# Fitting an antibody to a mixed-charge face of a flavodoxin-like protein

The chemical problem at this site was that it held both charges: an acidic helix on one side, a basic helix on the other, and a strand and a tryptophan-bearing loop nearby. The target was a flavodoxin-like domain-containing protein from Actinomyces, and the binder was an antibody Fv. All structures and effects on binding described here came from a structure prediction model, not from bench measurements.

Target sequence: MATALIVVESYFGNTRLIAEAVAAGMIEGGVDTQVVDVSQAPSALPADLDLLVLGAPTHNRGLPTAVSRTKAREQAGSGEASPGIGEWLATTAIPASTDAAAFDTVISKGWLSGSAAKAIAKALQRHQGRRTSSVRSFVVTASKGPLADGEKTDAHSWGRELAASANGR

Starting Fv: VH: QVQLVQSGAEVKKPGASVKVSCKASGYTYRRVSFHWVRQAPGQGLEWMGYIRFLSGDTKYNEKFKGKATMTSDTSASTAYMELSSLRSDDTAVYYCARNEDGPFSGLEYWGQGTTVTVSS VL: DIVMTQSPSTLSASVGDRVTITCKASQSIYDKLAWYQQKPGKAPKLLISDADLLRSGVPSRFSGSGSGTEFTLTISSLQPDDFATYFCQQFYSLPFTFGQGTKLEIK

In silico complex, binder last:
Amino acid sequence: MATALIVVESYFGNTRLIAEAVAAGMIEGGVDTQVVDVSQAPSALPADLDLLVLGAPTHNRGLPTAVSRTKAREQAGSGEASPGIGEWLATTAIPASTDAAAFDTVISKGWLSGSAAKAIAKALQRHQGRRTSSVRSFVVTASKGPLADGEKTDAHSWGRELAASANGR
Amino acid sequence: QVQLVQSGAEVKKPGASVKVSCKASGYTYRRVSFHWVRQAPGQGLEWMGYIRFLSGDTKYNEKFKGKATMTSDTSASTAYMELSSLRSDDTAVYYCARNEDGPFSGLEYWGQGTTVTVSS
Amino acid sequence: DIVMTQSPSTLSASVGDRVTITCKASQSIYDKLAWYQQKPGKAPKLLISDADLLRSGVPSRFSGSGSGTEFTLTISSLQPDDFATYFCQQFYSLPFTFGQGTKLEIK
């Protein structure tokens, strides 16, 4: 049975909701899948991990930064300062046999919009020599949400796609 | 796995119209666009426009406004392009192509193409 | 409309050669550029998205670079399967125009 880990950075719950929907689709597709917040993510990945999925909200056209995280935590009324996906990725070795996928939450999908998921994909290729097999963006209606209609359904279906690819390998 | 299957080749006389279909397999994500691309014999690729599959919103290359009409049938998972008032210089292969529902530039999935021949 | 100009229009090369194809935009398109390979009678195949992101299933001998107005597609060691026509396409501004193509031929 293929195994997967979803590592997610989330401040208002919307990116986490997408991660959970993706995981539900992957589990339904027969992949043993766990979701962890980036603050609790392991510093060493199992050598037999088949798929790593990375999720983050888009801040200032890219990945969250220390400054943008501080602002998000203040607005959420919560949270201890902690590293995000960008910092975790810089210090975590991904096993050579592990495939990677990425997603983000965005307010807009316009062609000038930034994307945390695109930033993740470029970082994986640049720093780890790794292609990102699939990338998706999911729309929130505002900074604090909610998710736009149908986004969780799309996330679940994407999870089933990811499972099919993992099991076919 | 996404596959795009287009309708078969067409031979038409000048002045006629033709409607090309593009049926998608698999799940169609909410913000997927279907693009139409023309390639005249021995020529390069020419972007004609796109339709947002679920909303029906269209964007046309100005060159093809009034010539091409793009529609979608969400229940049949099919996009259509109709060409009107055909002329001999409309002879080309017409491709449908679909983006990924993600942040990337590029058309990931392509149909096999539909040859439209306009002759007297 | 943004004009995409490819050079050269035709390139003759031998198996094992390193080849470079360029694509110049008439204005900045940032990284909003895709590269395609097309073989006779076949639909185009996406090789590279966003100037430098290599797509799944594409051989690692392909790479892309550039930003703004100038972009390159490089094949590090040409294989028989690589003889084809290559197109760039910009996704910055409507209409999403293609370059005119570069035909890569066996010397």

Numbering runs sequentially along each chain, without an antibody scheme. Binder residues are marked heavy or light, and all others belong to the target. Each variant was built from and compared with the reference, meaning the best design up to that point.

## The heavy CDR-H1 and CDR-H2 side

The first variant paired heavy R30G with light S56G. The arginine had hydrogen-bonded to the D149 backbone and lain against G150 and D154, while the serine only grazed R131. The predicted consequence was preserved binding, and the reference stayed. Heavy G30 made no lasting contact and light G56 still grazed R131, so the arginine's contacts seemed dispensable here.

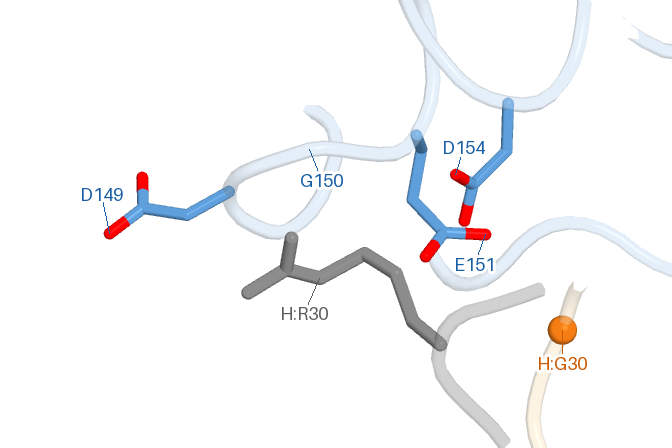
Heavy R30G beside D149, G150, E151 and D154, with the old side chain gray, the new one orange and target residues blue. These views use one predicted model apiece and draw its polar contacts as dashes; the description keeps to bonds found in a majority of the models.

Heavy R52Y replaced a CDR-H2 arginine that had no stable contact. What it produced in the model was tighter binding, and it became the reference. The tyrosine made no stable contact either, so contacts did not explain the gain, though removing a positive charge near K109 may have helped.

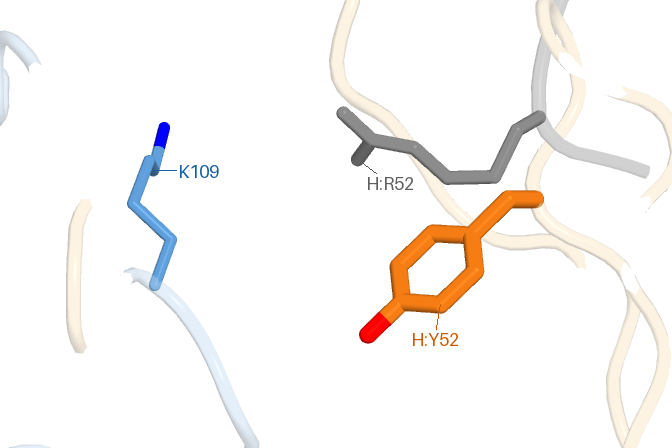
Heavy R52Y, shown with target K109.

## CDR-H3 and the charged flanks

Heavy T28K and heavy P103Y changed a threonine without a steady partner and a proline that rested on S115, K118 and V135. In the computational screen, the pair was predicted to weaken binding greatly. The complex could not be placed reliably. A bulky ring may have fitted poorly at the CDR-H3 tip, but neither swap was isolated.

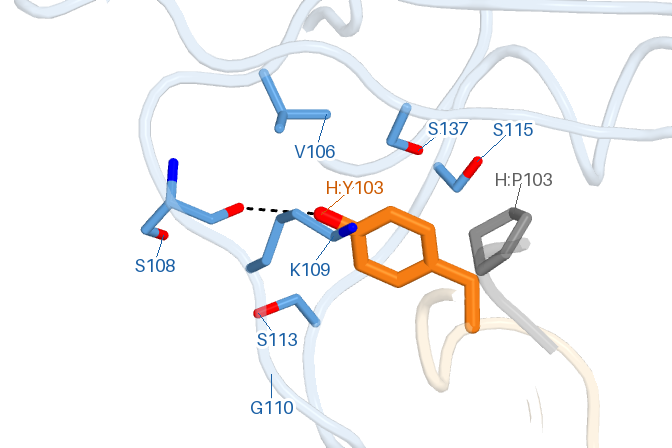
Heavy P103Y among target V106, S108, K109, G110, S113, S115 and S137.

Light D31E and light D52Q altered two aspartates facing the basic helix, the first salt-bridged to K118 and K122, the second to K122. With both introduced, predicted affinity fell sharply, and no trustworthy pose emerged. Lengthening one acid and neutralizing the other plausibly disrupted the pairing with these lysines.

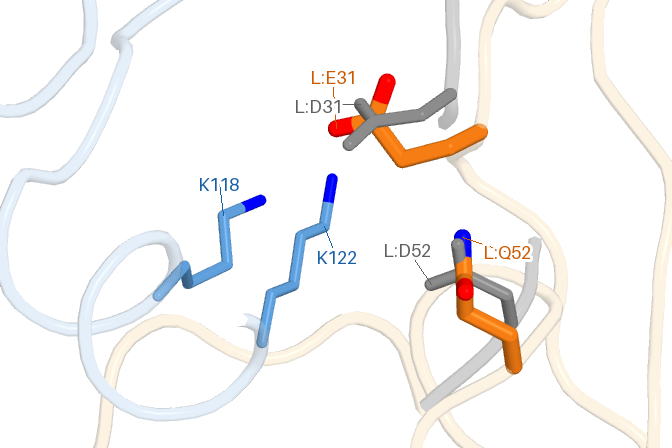
Light D31E and light D52Q opposite target K118 and K122.

Heavy Y29L and heavy R31K came next. In this reference the tyrosine hydrogen-bonded to R136, and the arginine bridged E151 and D154. The modelled consequence was essentially unchanged binding, and neither swap was kept. Leucine lost the tyrosine's contact, but lysine retained both salt bridges, suggesting that either cation could serve there.

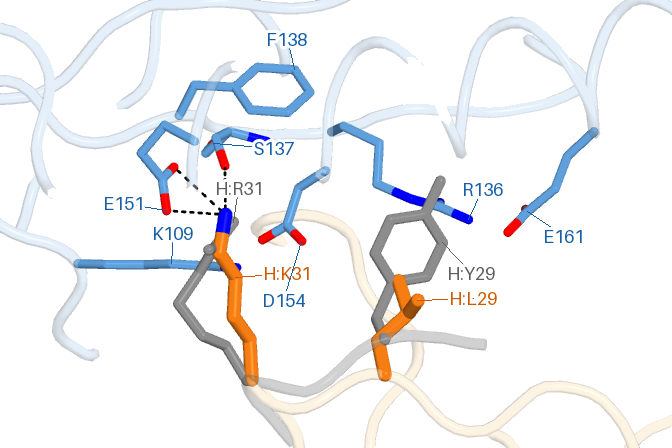
Heavy Y29L and heavy R31K near target K109, R136, E151, D154 and E161.

Heavy P103K alone replaced the proline lying against S115, K118 and V135. What it produced was much weaker predicted binding. There was no dependable pose to interpret, although this version of the loop may have relied on proline's restricted backbone to hold its shape.

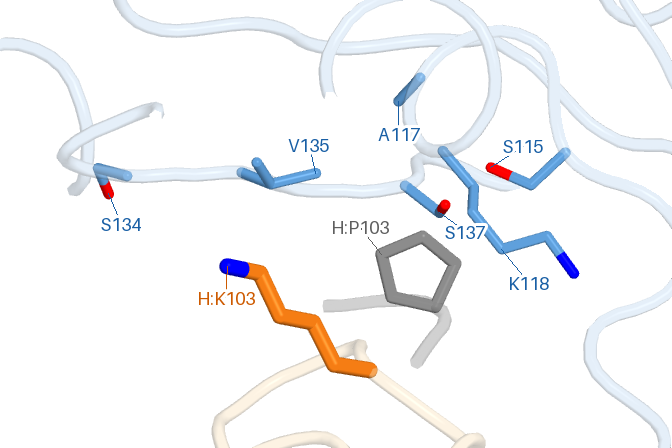
Heavy P103K laid onto the earlier design's pose, near target S115, K118, V135 and S137.

## The tryptophan loop, the helices and the central strand

Heavy T28I accompanied light Y92P. The threonine had no steady contact, and the tyrosine leaned on L112. The screen predicted stronger binding, and both swaps entered the reference. Isoleucine found no partner and proline still touched L112, but heavy Y27 and heavy R30 gained hydrogen bonds to D154, and heavy Y29 gained one to E161. Heavy D101 lost its salt bridge to R136. Better seating of CDR-H1 was a likely cause, attributable to neither swap alone.

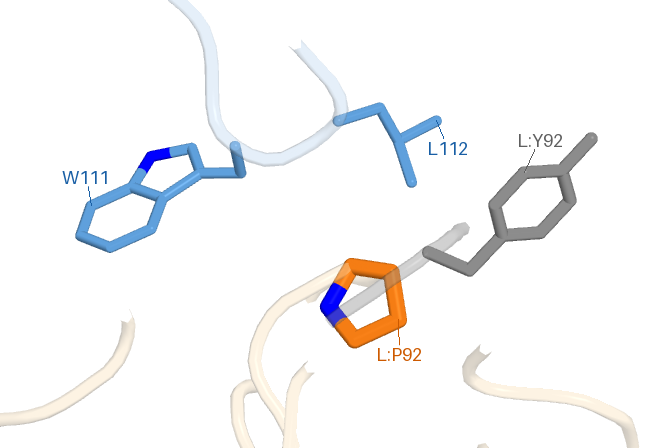
Light Y92P beside target W111 and L112.

Another variant combined heavy R31D with light D52A, L54Q and S56D. Heavy R31 had paired with E151 and light D52 with K122, while light L54 lay against R131 and light S56 brushed it. With these introduced, computed affinity dropped steeply, and the model settled on no reliable arrangement. Facing E151 with an acid while removing a partner of K122 probably spoiled the charge match on both flanks.

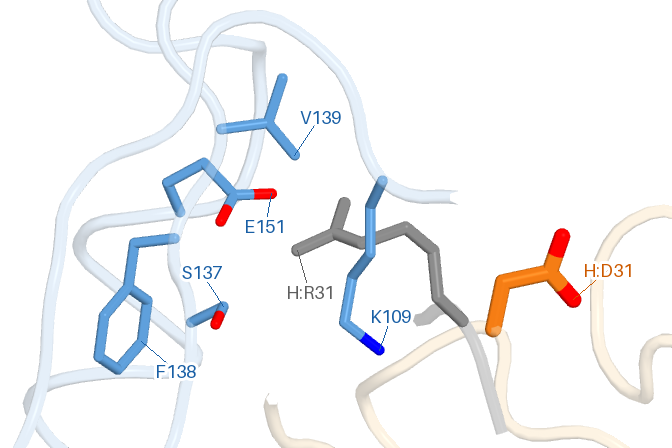
Heavy R31D laid onto the earlier design's pose, near target K109, V139 and E151.

Heavy G102P and heavy F104W changed a glycine that skimmed K109 and the strand, and a phenylalanine nestled against K118, A121 and V135. The predicted consequence was strengthened binding, making this the reference. Proline pressed against K118, V135, R136 and S137, tryptophan kept K118 and V135, and heavy D101 gained a backbone-to-backbone hydrogen bond with S137. The proline may have stiffened the loop into a shape that suited the strand.

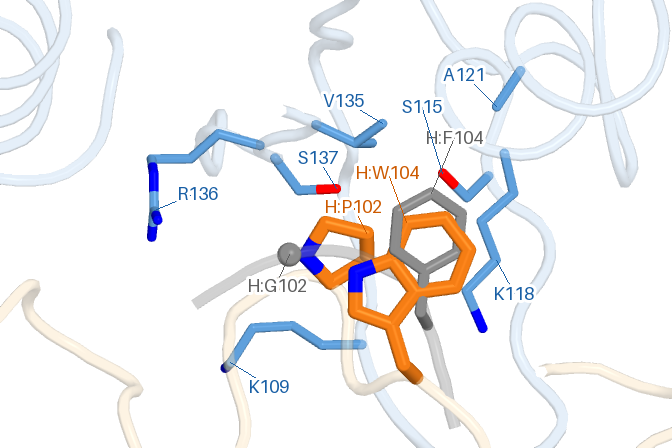
Heavy G102P and heavy F104W with target K118, A121, V135, R136 and S137.

## The acidic helix and its surroundings

Heavy Y29D, N99M and W104Q were combined with light L54W. Heavy Y29 had touched R136, D154, W158 and E161, heavy N99 touched W111, heavy W104 met K118 and V135, and light L54 met Q125 and R131. What the set produced was far weaker modelled binding. The aspartate reached S157 and R160, glutamine bonded to the V135 backbone, and the other two positions kept their partners. Heavy Y27 lost its hold on the helix. New polar bonds apparently failed to repay the lost aromatic packing.

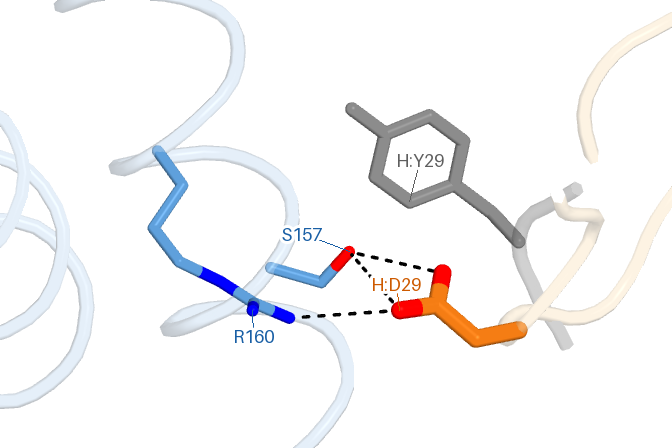
Heavy Y29D with target S157 and R160, the old binder laid onto the new pose.

Heavy Y27R replaced a tyrosine that hydrogen-bonded to D154 and lay across D154 and S157. The screen predicted weaker binding. Arginine kept only the S157 contact, heavy R30 lost its backbone bond to D154, and heavy R31 lost V139 and E151. The tyrosine probably positioned the whole loop, which a positive charge did not do even beside an acidic helix.

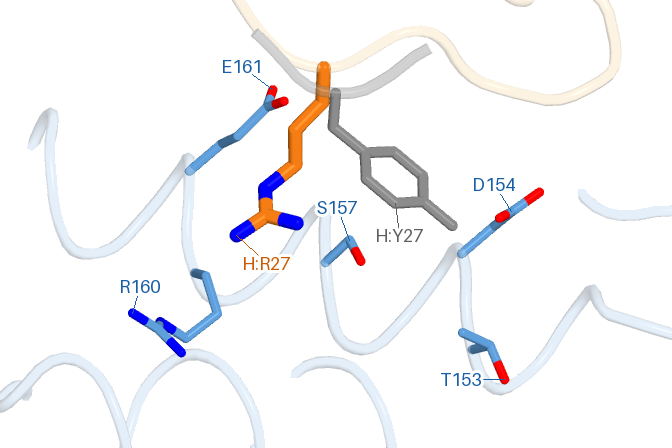
Heavy Y27R near target T153, D154, S157, R160 and E161.

Heavy R31K and D101A were tested with light D52N and R55K. The old residues had engaged, respectively, V139 and E151, the S137 backbone, K122 and Q125, and R131. With all four introduced, predicted affinity fell a long way. Heavy K31 still bridged E151 and light K55 still bonded to R131. However, alanine lost the S137 bond, asparagine reduced the K122 salt bridge to a hydrogen bond, and heavy Y27 let go of D154. These losses likely added up.

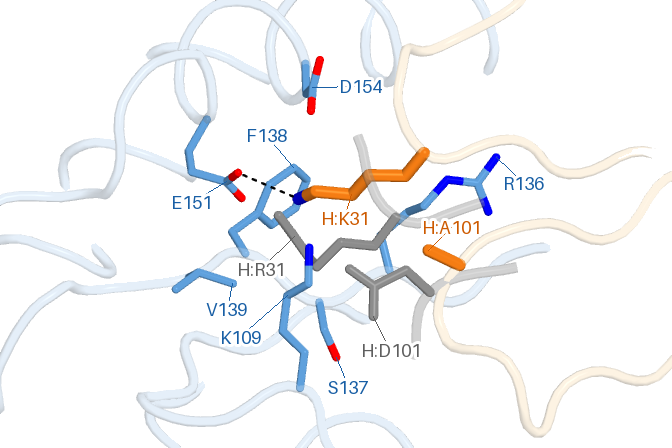
Heavy R31K and heavy D101A with target K109, R136, S137, V139, E151 and D154.

## CDR-H3 and its neighbors along the strand

Heavy D101N and heavy W104F changed the residue bonded to the S137 backbone and the ring against K118 and V135. The computed consequence was preserved binding, so the reference stood. Asparagine kept the backbone bond and added another, while phenylalanine covered the same partners. The larger ring seemed unnecessary, pointing to heavy P102 as the likelier source of the earlier gain.

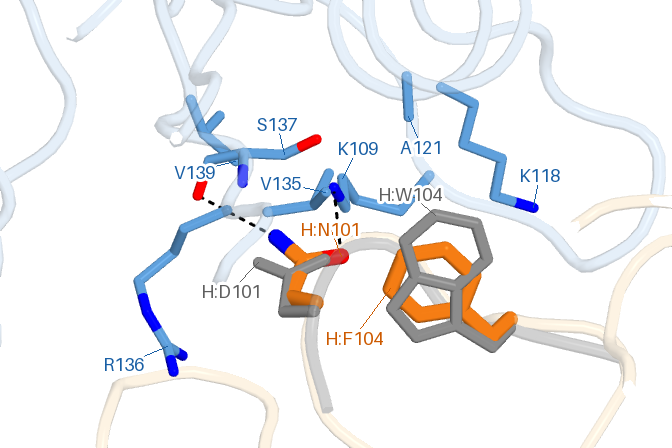
Heavy D101N and heavy W104F near target K118, A121, V135, R136 and S137.

Heavy D101N was then made alone, at the same S137 contact. What it produced was about the same predicted binding, and it was not retained. The backbone pairing survived, again with an extra hydrogen bond, suggesting that the negative charge contributed little.

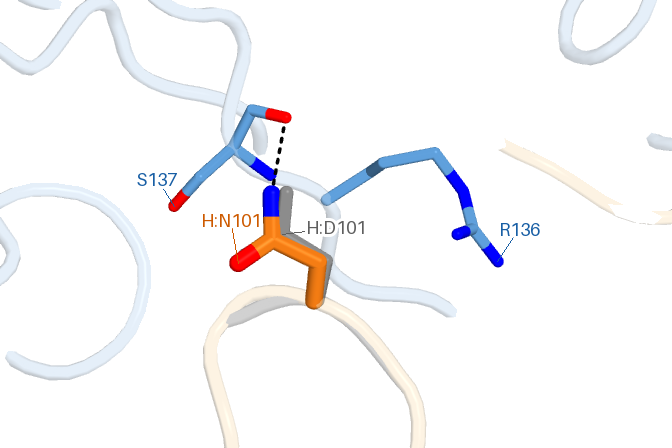
Heavy D101N beside target R136 and S137.

Heavy Y27R, R30H and P102N came with light L54Y. The first two positions had gripped D154, the proline lay on K118 and the strand, and the leucine on R131. In the screen, this combination was predicted to weaken binding. Arginine and histidine both engaged D154, and the tyrosine lay on Q125 and R131. Asparagine, however, only grazed G110, W111 and K118, and heavy D101 lost its S137 bond. Looser strand contact may have contributed, although heavy Y27R had already been unfavorable alone.

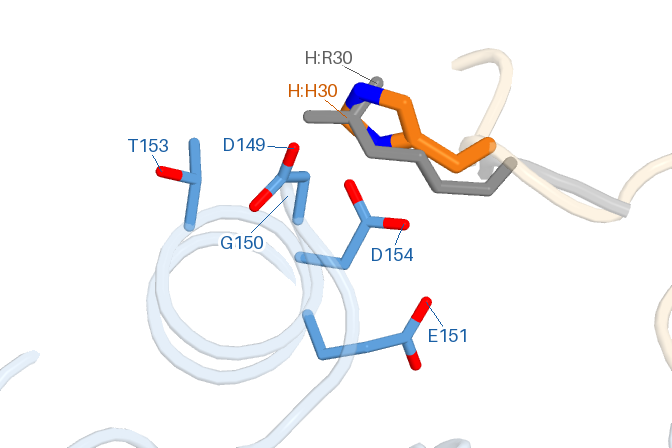
Heavy R30H with target D149, G150, E151, T153 and D154.

Heavy D101N, P103K and W104F were joined by light P92Y. Heavy D101 had bonded to S137, heavy P103 touched W111 and K118, heavy W104 lay on K118 and V135, and light P92 on L112. With these introduced, predicted affinity rose greatly, and the variant became the reference. The lysine lay along V106 and S115, hydrogen-bonding to S113 and the backbones of S108 and G110. Phenylalanine contacted A117, K118, A121 and V135, asparagine bonded to S137, and the light Y92 backbone bonded to W111.

Lysine's ammonium group suits a loop offering several oxygen atoms, yet heavy P103K alone had been strongly disfavored. Perhaps heavy P102, absent then, now supplied the rigidity needed to aim it. No variant separated that explanation from the accompanying swaps.

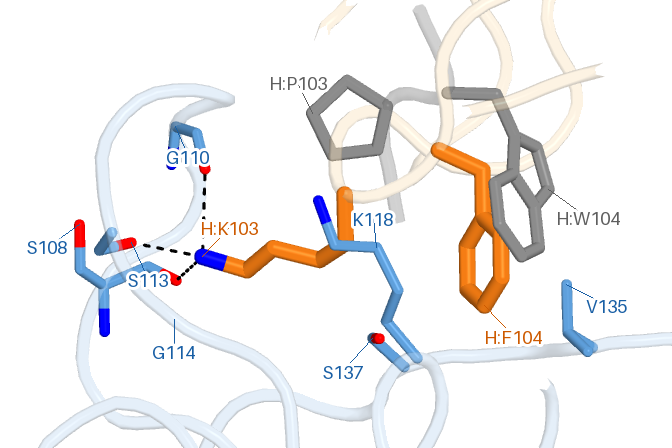
Heavy P103K and heavy W104F with target S108, G110, S113, K118 and V135.

## The whole interface

That last variant was the best overall, with predicted binding far better than the start. It carried heavy T28I, R52Y, D101N, G102P and P103K, while heavy F104 and light Y92 had returned to their starting identities.

Final Fv: VH: QVQLVQSGAEVKKPGASVKVSCKASGYIYRRVSFHWVRQAPGQGLEWMGYIYFLSGDTKYNEKFKGKATMTSDTSASTAYMELSSLRSDDTAVYYCARNENPKFSGLEYWGQGTTVTVSS VL: DIVMTQSPSTLSASVGDRVTITCKASQSIYDKLAWYQQKPGKAPKLLISDADLLRSGVPSRFSGSGSGTEFTLTISSLQPDDFATYFCQQFYSLPFTFGQGTKLEIK

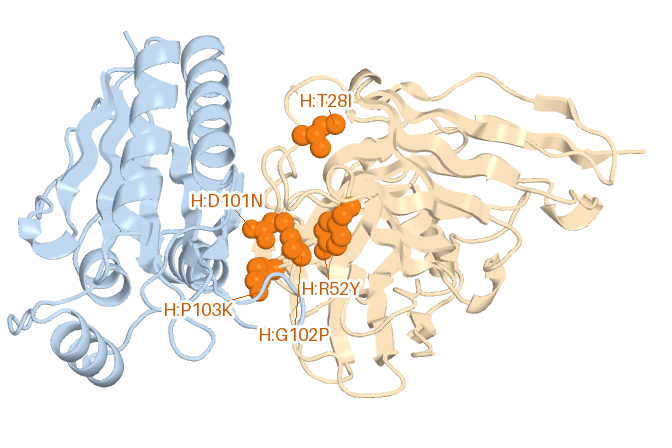
The final complex, with the target pale blue, the binder pale orange and side chains that differ from the start as orange spheres.

At the center, the predictions favored proline at heavy 102 together with lysine at heavy 103, an aromatic ring at heavy 104 against K118 and V135, and asparagine or aspartate at heavy 101 beside S137. On the acidic helix they favored tyrosine at heavy 27 and a cation at heavy 31, while heavy 29 tolerated leucine and heavy 30 tolerated glycine. Every reference met the basic helix with aspartates at light 31, 50 and 52, and tyrosine was preferred to arginine at heavy 52.

The clearest things to avoid were arginine at heavy 27 and lysine at heavy 103 in the otherwise original loop. On weaker evidence from combined swaps, the predictions also argued against acids at heavy 29 or 31, glutamine at heavy 104, and neutralizing light D52.